# Side-chain substitutions in a minibinder for a ketosteroid isomerase-like protein

The target is a ketosteroid isomerase-like protein from Actinomycetes.

Target sequence: METPREVFARLSGGIGRGEWDTLGELYAPDAVVTMPFDPRRTRLRGRDEVARHFAAAAALPITLSPDNVRVHETADPEVIVAEYDYAGPDFRMANVQVLRIRDGLIVESRDYHDHAAIAAALRR

Starting binder: DDADDAIIGIFSNVAAGFLFVYLRRLVREDALGKSDATPAEKAHRRRMYRKVLRHLQRLFFPQ

Modelled complex:
């Protein structure tokens, strides 16, 4: 059974390699993903919605590369906190995710993305 | 093309932000004569750029 750290390594590595078609497989069938800083308060319910969310990224003409990855274990053995940056050719965004992993699958994730970086880019 | 709006609408805000910065660079390079893009490709890039910009402006600067 993969550990929470190993599951996150597969998630972040898959994003960096553009493996959009298979990333949904890392999530439990009933997984819940929320994005608390998203202006629309996006929520993904279930593996199929997660898979569609990642599949949309396949249309991007650029690669998103997670870097500066730091994973913190918590007192709850199912829960980790991951800090990382998304880096593209001309843009960088800091992120934090709080993930619950059970039986080698992500069952819950809160994805805190620095949307202020987007707002700042729009003003330039 | 006419499908551009549908595609932009399904992107996460993270993906749309990176796409915006990428397109802005390409449109600027096209305008400066620094690209091999055809006139049709340049026109498509400008169209996509404006649509992504409008999409993000509505999300982050409503009204």
């Amino acid at each position: 059974m993969e550990t929470p750290r190993e599951v996150f390594a597969r998630l972040s590595g898959g994003i960096g390699r553009g493996e959009w078609d298979t990333l949904g497989e890392l999530y439990a069938p009933d997984a819940v993903v929320t994005m608390p800083f998203d202006p629309r308060r996006t929520r993904l319910r279930g593996r199929d919605e997660v898979a569609r969310h990642f599949a949309a990224a396949a249309a991007l003409p650029i690669t998103l590369s997670p870097d500066n990855v730091r994973v913190h274990e918590t007192a709850d053995p199912e829960v980790i906190v991951a800090e990382y940056d998304y880096a593209g050719p001309d843009f960088r965004m800091a992120n934090v995710q709080v993930l619950r992993i059970r039986d080698g699958l992500i069952v819950e994730s809160r994805d805190y993305h620095d949307h202020a970086a987007i707002a700042a880019a729009l003003r330039r | 093309d006419d499908a551009d709006d549908a595609i932009i609408g399904i992107f996460s805000n993270v993906a749309a932000g990176f796409l915006f910065v990428y397109l802005r660079r390409l449109v600027r390079e096209d305008a400066l004569g620094k690209s091999d893009a055809t006139p049709a490709e340049k026109a498509h890039r400008r169209r996509m750029y404006r649509k992504v910009l409008r999409h993000l402006q509505r999300l982050f600067f409503p009204q």

All structures and binding effects here are computed predictions that would take experiments to confirm.

## R24E

In binder helix 2, Arg24 hydrogen-bonds to the backbone of target Ala121 and Arg124. Does R24E strengthen or weaken the complex?

Prediction: It weakens it greatly.

No reliable binding arrangement emerges. Glutamate cannot donate those hydrogen bonds, which may matter in this starting sequence.

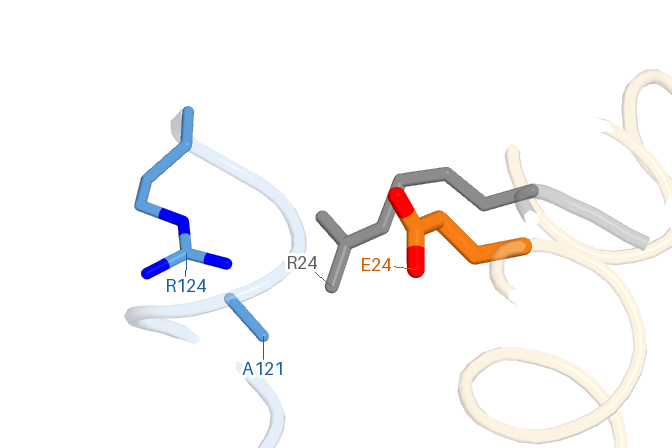
R24E near target Ala121 and Arg124, with the old side chain gray, the new one orange and target residues blue. Here and below, any dashes link polar atoms that lie close in one sampled model; the text follows the consensus of the predictions, so the two can differ.

## F60Y

Phe60, in binder helix 3, rests against target Pro39, His115 and Ile118. Does the F60Y mutant bind more tightly than the running best?

Prediction: Yes, far more tightly, and F60Y carries forward.

Tyrosine keeps those contacts, reaches target Ala119 and Leu122, and hydrogen-bonds to His115. Its hydroxyl probably anchors an already well-packed ring.

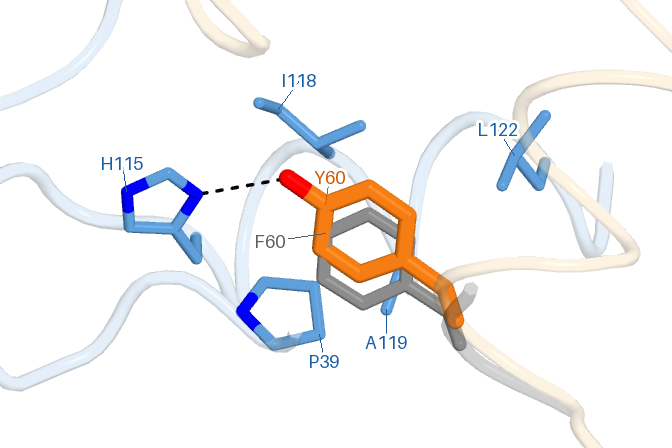
F60Y with target Pro39, His115, Ile118, Ala119 and Leu122.

## F61Y

Binder loop residue Phe61 touches target Ala119, Leu122 and Arg123. Is F61Y an upgrade?

Prediction: No, it's a sideways move, so Phe61 stays.

Tyrosine adds hydrogen bonds to target Arg123 and the Ala119 backbone, but these may merely replace bonds to water.

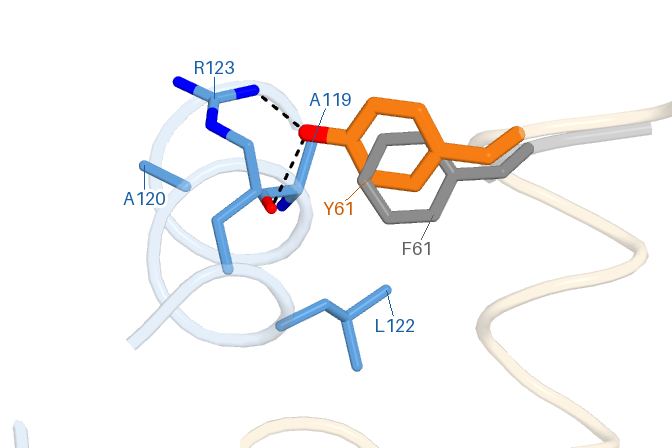
F61Y beside target Ala119, Leu122 and Arg123.

## V21I and L56V

Val21 in binder helix 2 contacts target Asp90 and Phe91, while Leu56 in helix 3 meets target Leu122. Do these substitutions strengthen or weaken the complex?

Prediction: They weaken it.

Ile21 trades target Asp90 for Ala121, and Val56 keeps its partner. Hydrogen bonds to target Arg40 and Arg124 disappear elsewhere, suggesting a shifted fit that either substitution could cause.

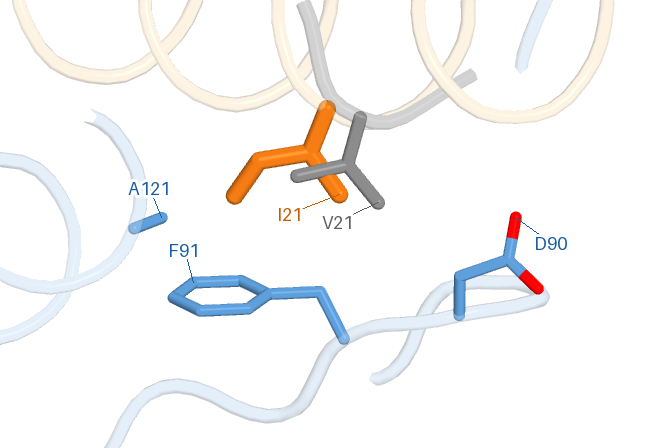
V21I among target Asp90, Phe91 and Ala121.

## R24Y and F61E

Binder Arg24 bonds to the target backbone at Ala121 and Arg124, and binder Phe61 lies against target Ala119, Leu122 and Arg123. Does this double mutant bind more tightly?

Prediction: No, binding is much weaker.

Tyr24 only grazes target Arg124, and Glu61 hardly reaches target Leu122. Thinning both contact patches may be responsible, though their effects cannot be separated.

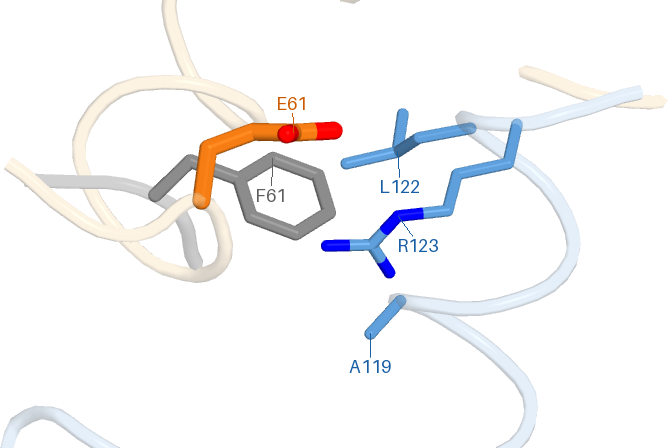
F61E beside target Ala119, Leu122 and Arg123.

## F11L

Binder loop residue Phe11 touches target Ala56, and its backbone hydrogen-bonds to target Arg40. Is F11L an upgrade over the running best?

Prediction: No, it comes out about even, and Phe11 stays.

Leucine preserves both interactions and adds target Leu60, so a nonaromatic hydrophobic side chain seems sufficient.

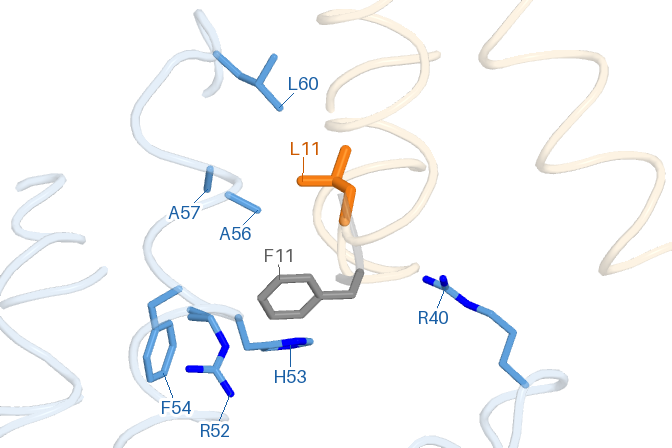
F11L with target Arg40, Ala56 and Leu60.

## F61V

The binder's Phe61 ring sits against target Ala119, Leu122 and Arg123. Does F61V strengthen or weaken the complex?

Prediction: It does neither, and is set aside.

Valine just brushes target Leu122. New contacts elsewhere, with target Pro39, Ile118 and Ala121, may compensate for the missing ring.

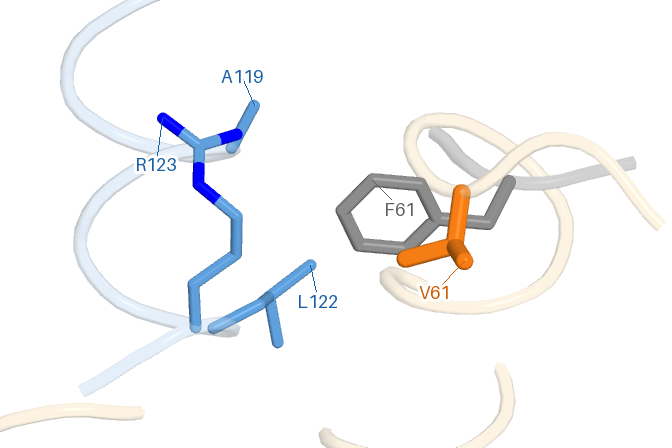
F61V near target Ala119, Leu122 and Arg123.

## F18V and L53D

Phe18 in binder helix 2 nestles among target Leu64, Tyr86, Gly88, Phe91 and Met93. Leu53 in binder helix 3 skims target Leu122. Does this mutant bind more tightly?

Prediction: No, binding is essentially unchanged, and neither substitution is kept.

Val18 contacts target Ile62, Leu64 and Phe91, while Asp53 stays peripheral. The contacts don't readily explain why losing the ring costs so little.

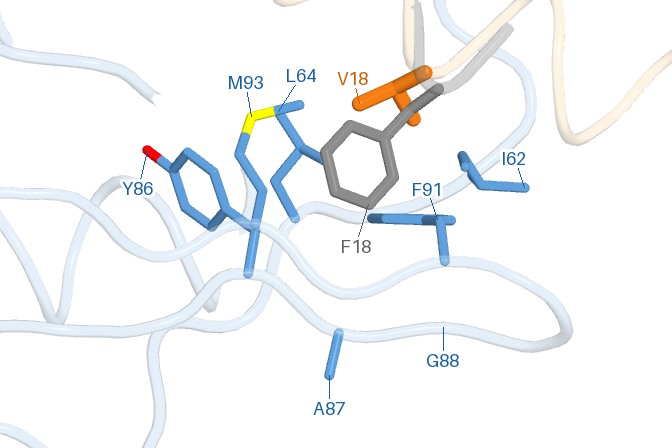
F18V among target Ile62, Leu64, Tyr86, Phe91 and Met93.

## I7F

Ile7 in binder helix 1 makes no consistent contact with the target. Is I7F an upgrade?

Prediction: Yes, and it joins F60Y in the running best.

Phenylalanine reaches target Ala59. Covering this small nonpolar side chain plausibly outweighs the hydrogen bonds to target Arg40 lost elsewhere.

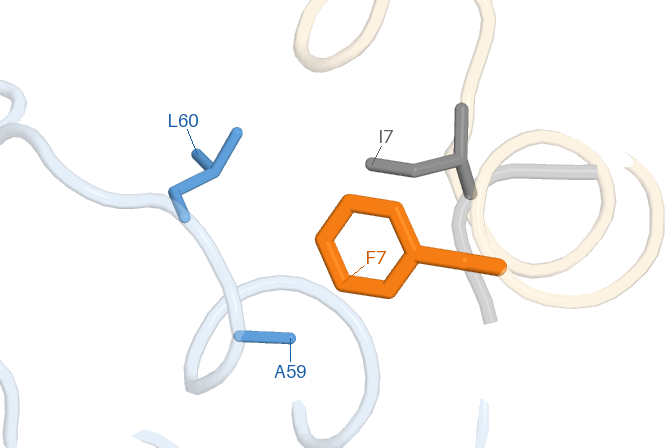
I7F beside target Ala59 and Leu60.

## S12T

Binder loop residue Ser12 lightly touches target His53. Does S12T strengthen or weaken the complex?

Prediction: It weakens it.

Threonine settles against target His53, but binder Phe11 loses target Ala56. The added branch may nudge the loop out of position.

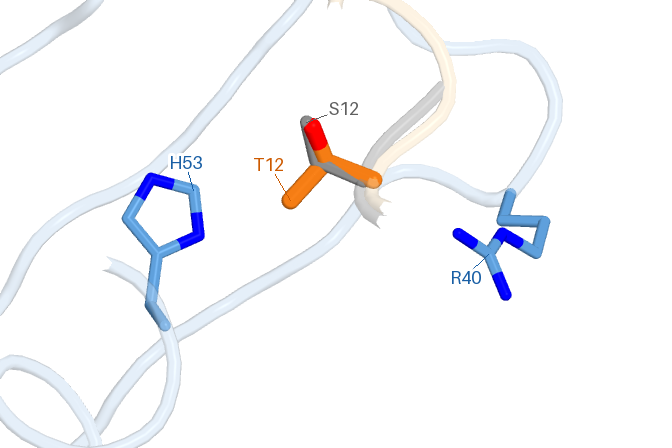
S12T with target Arg40 and His53.

## V14S and L56D

Val14 in binder helix 2 tucks against target Tyr86, Met93 and His113, and binder Leu56 meets target Leu122. Does this mutant bind more tightly?

Prediction: No, it binds far more weakly.

The binder has no convincing placement on the target. Both substitutions put polar groups at nonpolar contacts, where burying them is probably costly.

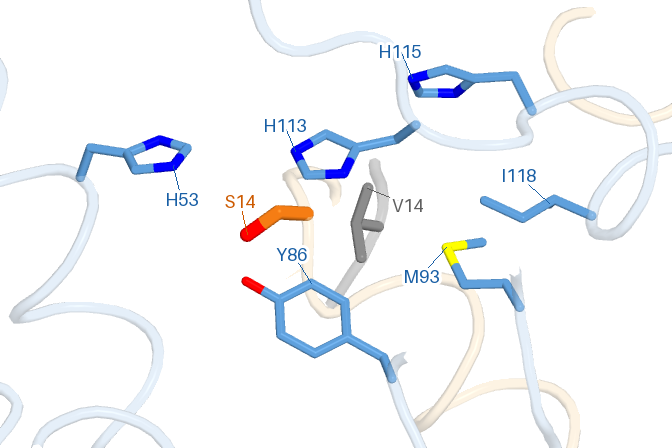
V14S, overlaid on the earlier design's pose, with target Tyr86, Met93 and His113.

## R25E and Y60I

Arg25 in binder helix 2 forms a salt bridge with target Asp90. Binder Tyr60 bonds to target His115 amid extensive packing. Is this pair an upgrade?

Prediction: No, it's a steep downgrade.

The bound arrangement becomes uncertain. Glutamate could repel target Asp90, and isoleucine lacks tyrosine's ring and hydroxyl, so either could be responsible.

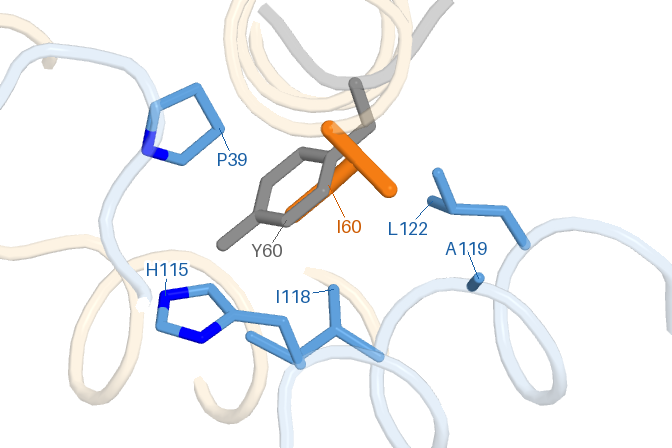
Y60I with target Pro39, His115, Ile118, Ala119 and Leu122.

## A15L and R24H

In binder helix 2, Ala15 touches target Leu60 and Arg24 bonds to the backbone of target Ala121. Do these substitutions strengthen or weaken the complex?

Prediction: Together, they weaken it.

Leu15 adds contact with target Ala57, while His24 loses the backbone bond. Crowding, the missing bond or both could explain the decline.

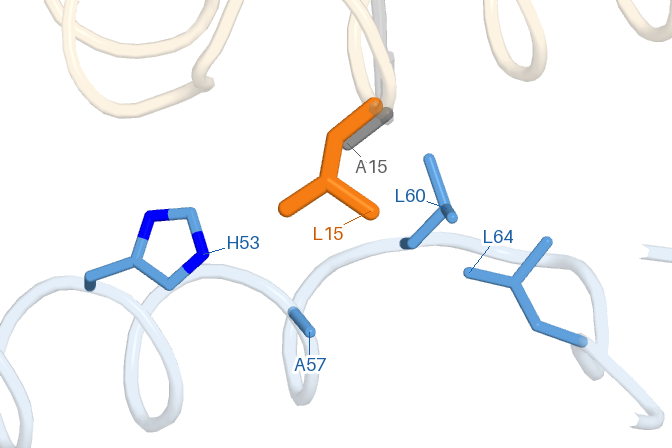
A15L near target His53, Ala57, Leu60 and Leu64.

## A15I

The methyl group of binder Ala15 rests on target Leu60. Does the A15I mutant bind more tightly than the running best?

Prediction: No, binding is much weaker.

Isoleucine meets target Ile62 and Leu64 instead, and binder Phe7, Ile10 and Phe11 lose contacts along the target's Ala56–Ala59 stretch. Its bulk seems to pry that region away.

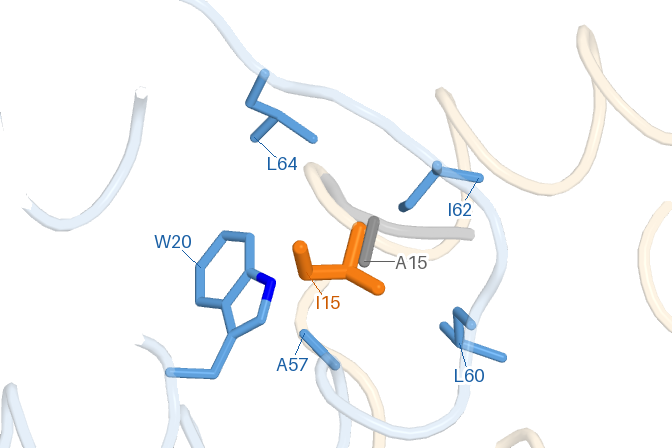
A15I among target Ala57, Leu60, Ile62 and Leu64.

## I10S and L59I

Ile10 in binder helix 1 touches target Ala56, and Leu59 in binder helix 3 leans on target Arg40. Is this pair an upgrade?

Prediction: Yes, and both substitutions carry forward.

Ser10 scarcely meets target Ala56, while Ile59 keeps target Arg40 and adds Pro39. Better packing on that target loop may help, but neither substitution is tested alone.

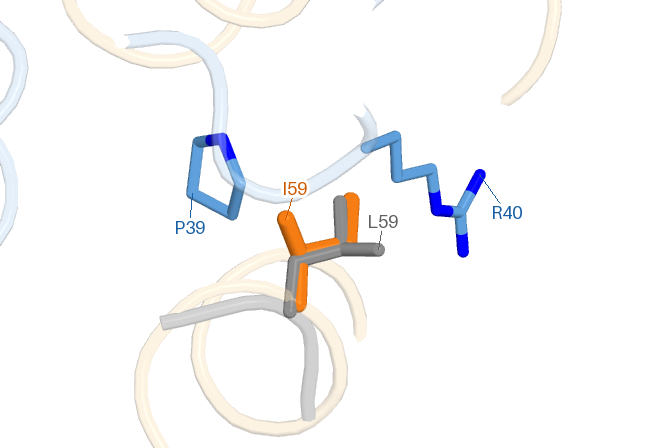
L59I beside target Pro39 and Arg40.

## R24E in the running best

Binder Arg24 now bonds to the backbone of target Ala121 and lies near the positively charged target Arg124. Does R24E strengthen or weaken this complex?

Prediction: It does neither, so Arg24 stays.

Glutamate makes no lasting target contact. Relief of charge repulsion may offset the lost bond, or the improved interface may absorb a change the starting binder cannot.

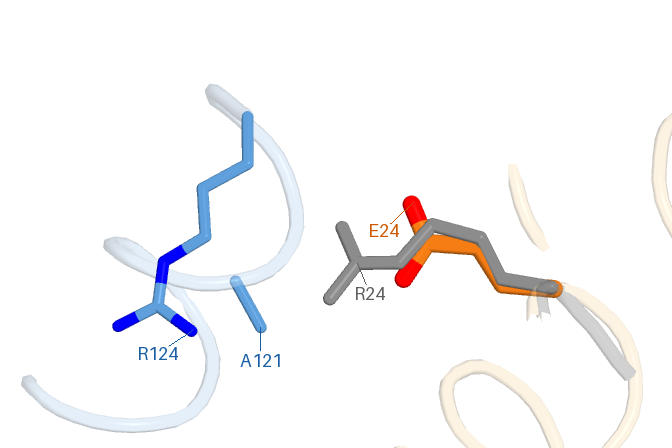
R24E with target Ala121 and Arg124.

## Y60H

Binder Tyr60 hydrogen-bonds to target His115 and also contacts target Pro39, Ile118, Ala119 and Leu122. Does the Y60H mutant bind more tightly?

Prediction: No, binding is weaker.

Histidine keeps the same neighbors but loses the hydrogen bond, and binder Asn13 switches its bond from target Asp38 to His115. As with phenylalanine, the missing hydroxyl is the likely shortcoming.

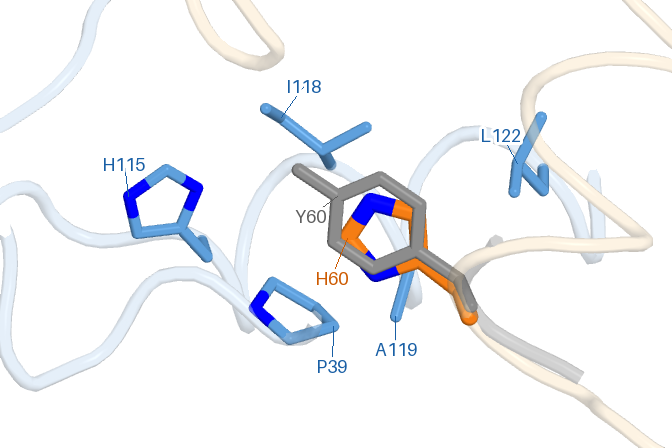
Y60H among target Pro39, His115, Ile118, Ala119 and Leu122.

## Y22P and Y60L

Tyr22 in binder helix 2 covers target Pro61 and Ile62, while binder Tyr60 bonds to target His115. Is this pair an upgrade?

Prediction: No, it's a major downgrade.

No dependable model of the complex results. Proline may disrupt the helix, and leucine cannot make tyrosine's hydrogen bond.

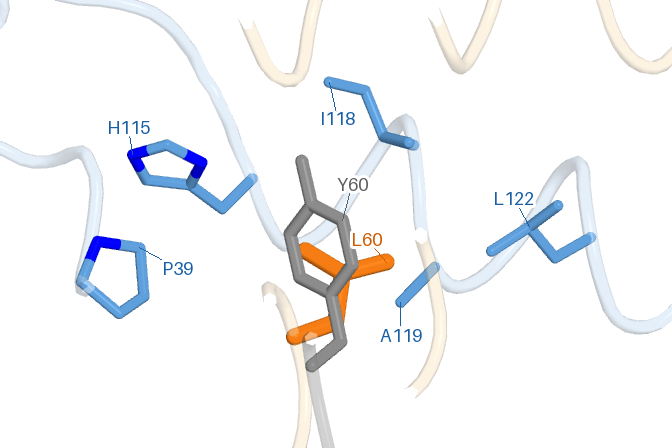
Y60L with target Pro39, His115, Ile118, Ala119 and Leu122.

## I7F, I10S, L59I and F60Y together

The best design overall carries these four substitutions and is predicted to bind far better than the start, with a confidently modelled interface.

Final binder: DDADDAFIGSFSNVAAGFLFVYLRRLVREDALGKSDATPAEKAHRRRMYRKVLRHLQRIYFPQ

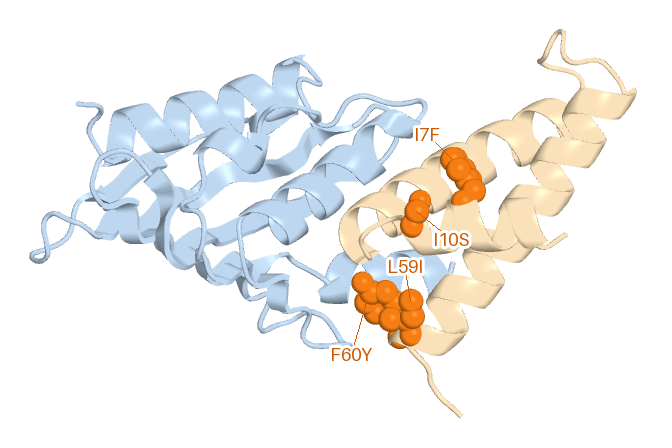
The final complex, with the target pale blue, the binder pale orange and the substituted side chains as orange spheres.

## What this target wants

The predictions most clearly favor tyrosine at binder position 60, pairing broad ring contacts with a hydrogen bond to target His115. They also favor phenylalanine at 7, small residues at 12 and 15, and Ser10 together with Ile59.

Binder helix 2 supplies much of the remaining interface. Val14, Phe18, Val21 and Tyr22 cover largely nonpolar surface, while Asn13 and Arg25 engage target Asp38 and Asp90. None of these is varied alone, and position 18 accepts valine alongside L53D. Position 11 tolerates leucine, position 61 tolerates tyrosine or valine, and the value of Arg24 depends on the surrounding design.

The predictions argue against replacing binder Tyr60 or adding branched bulk at 12 or 15. On the less direct evidence of double mutants, they also discourage polar residues at 14 and 56, a negative charge facing target Asp90, and proline within helix 2.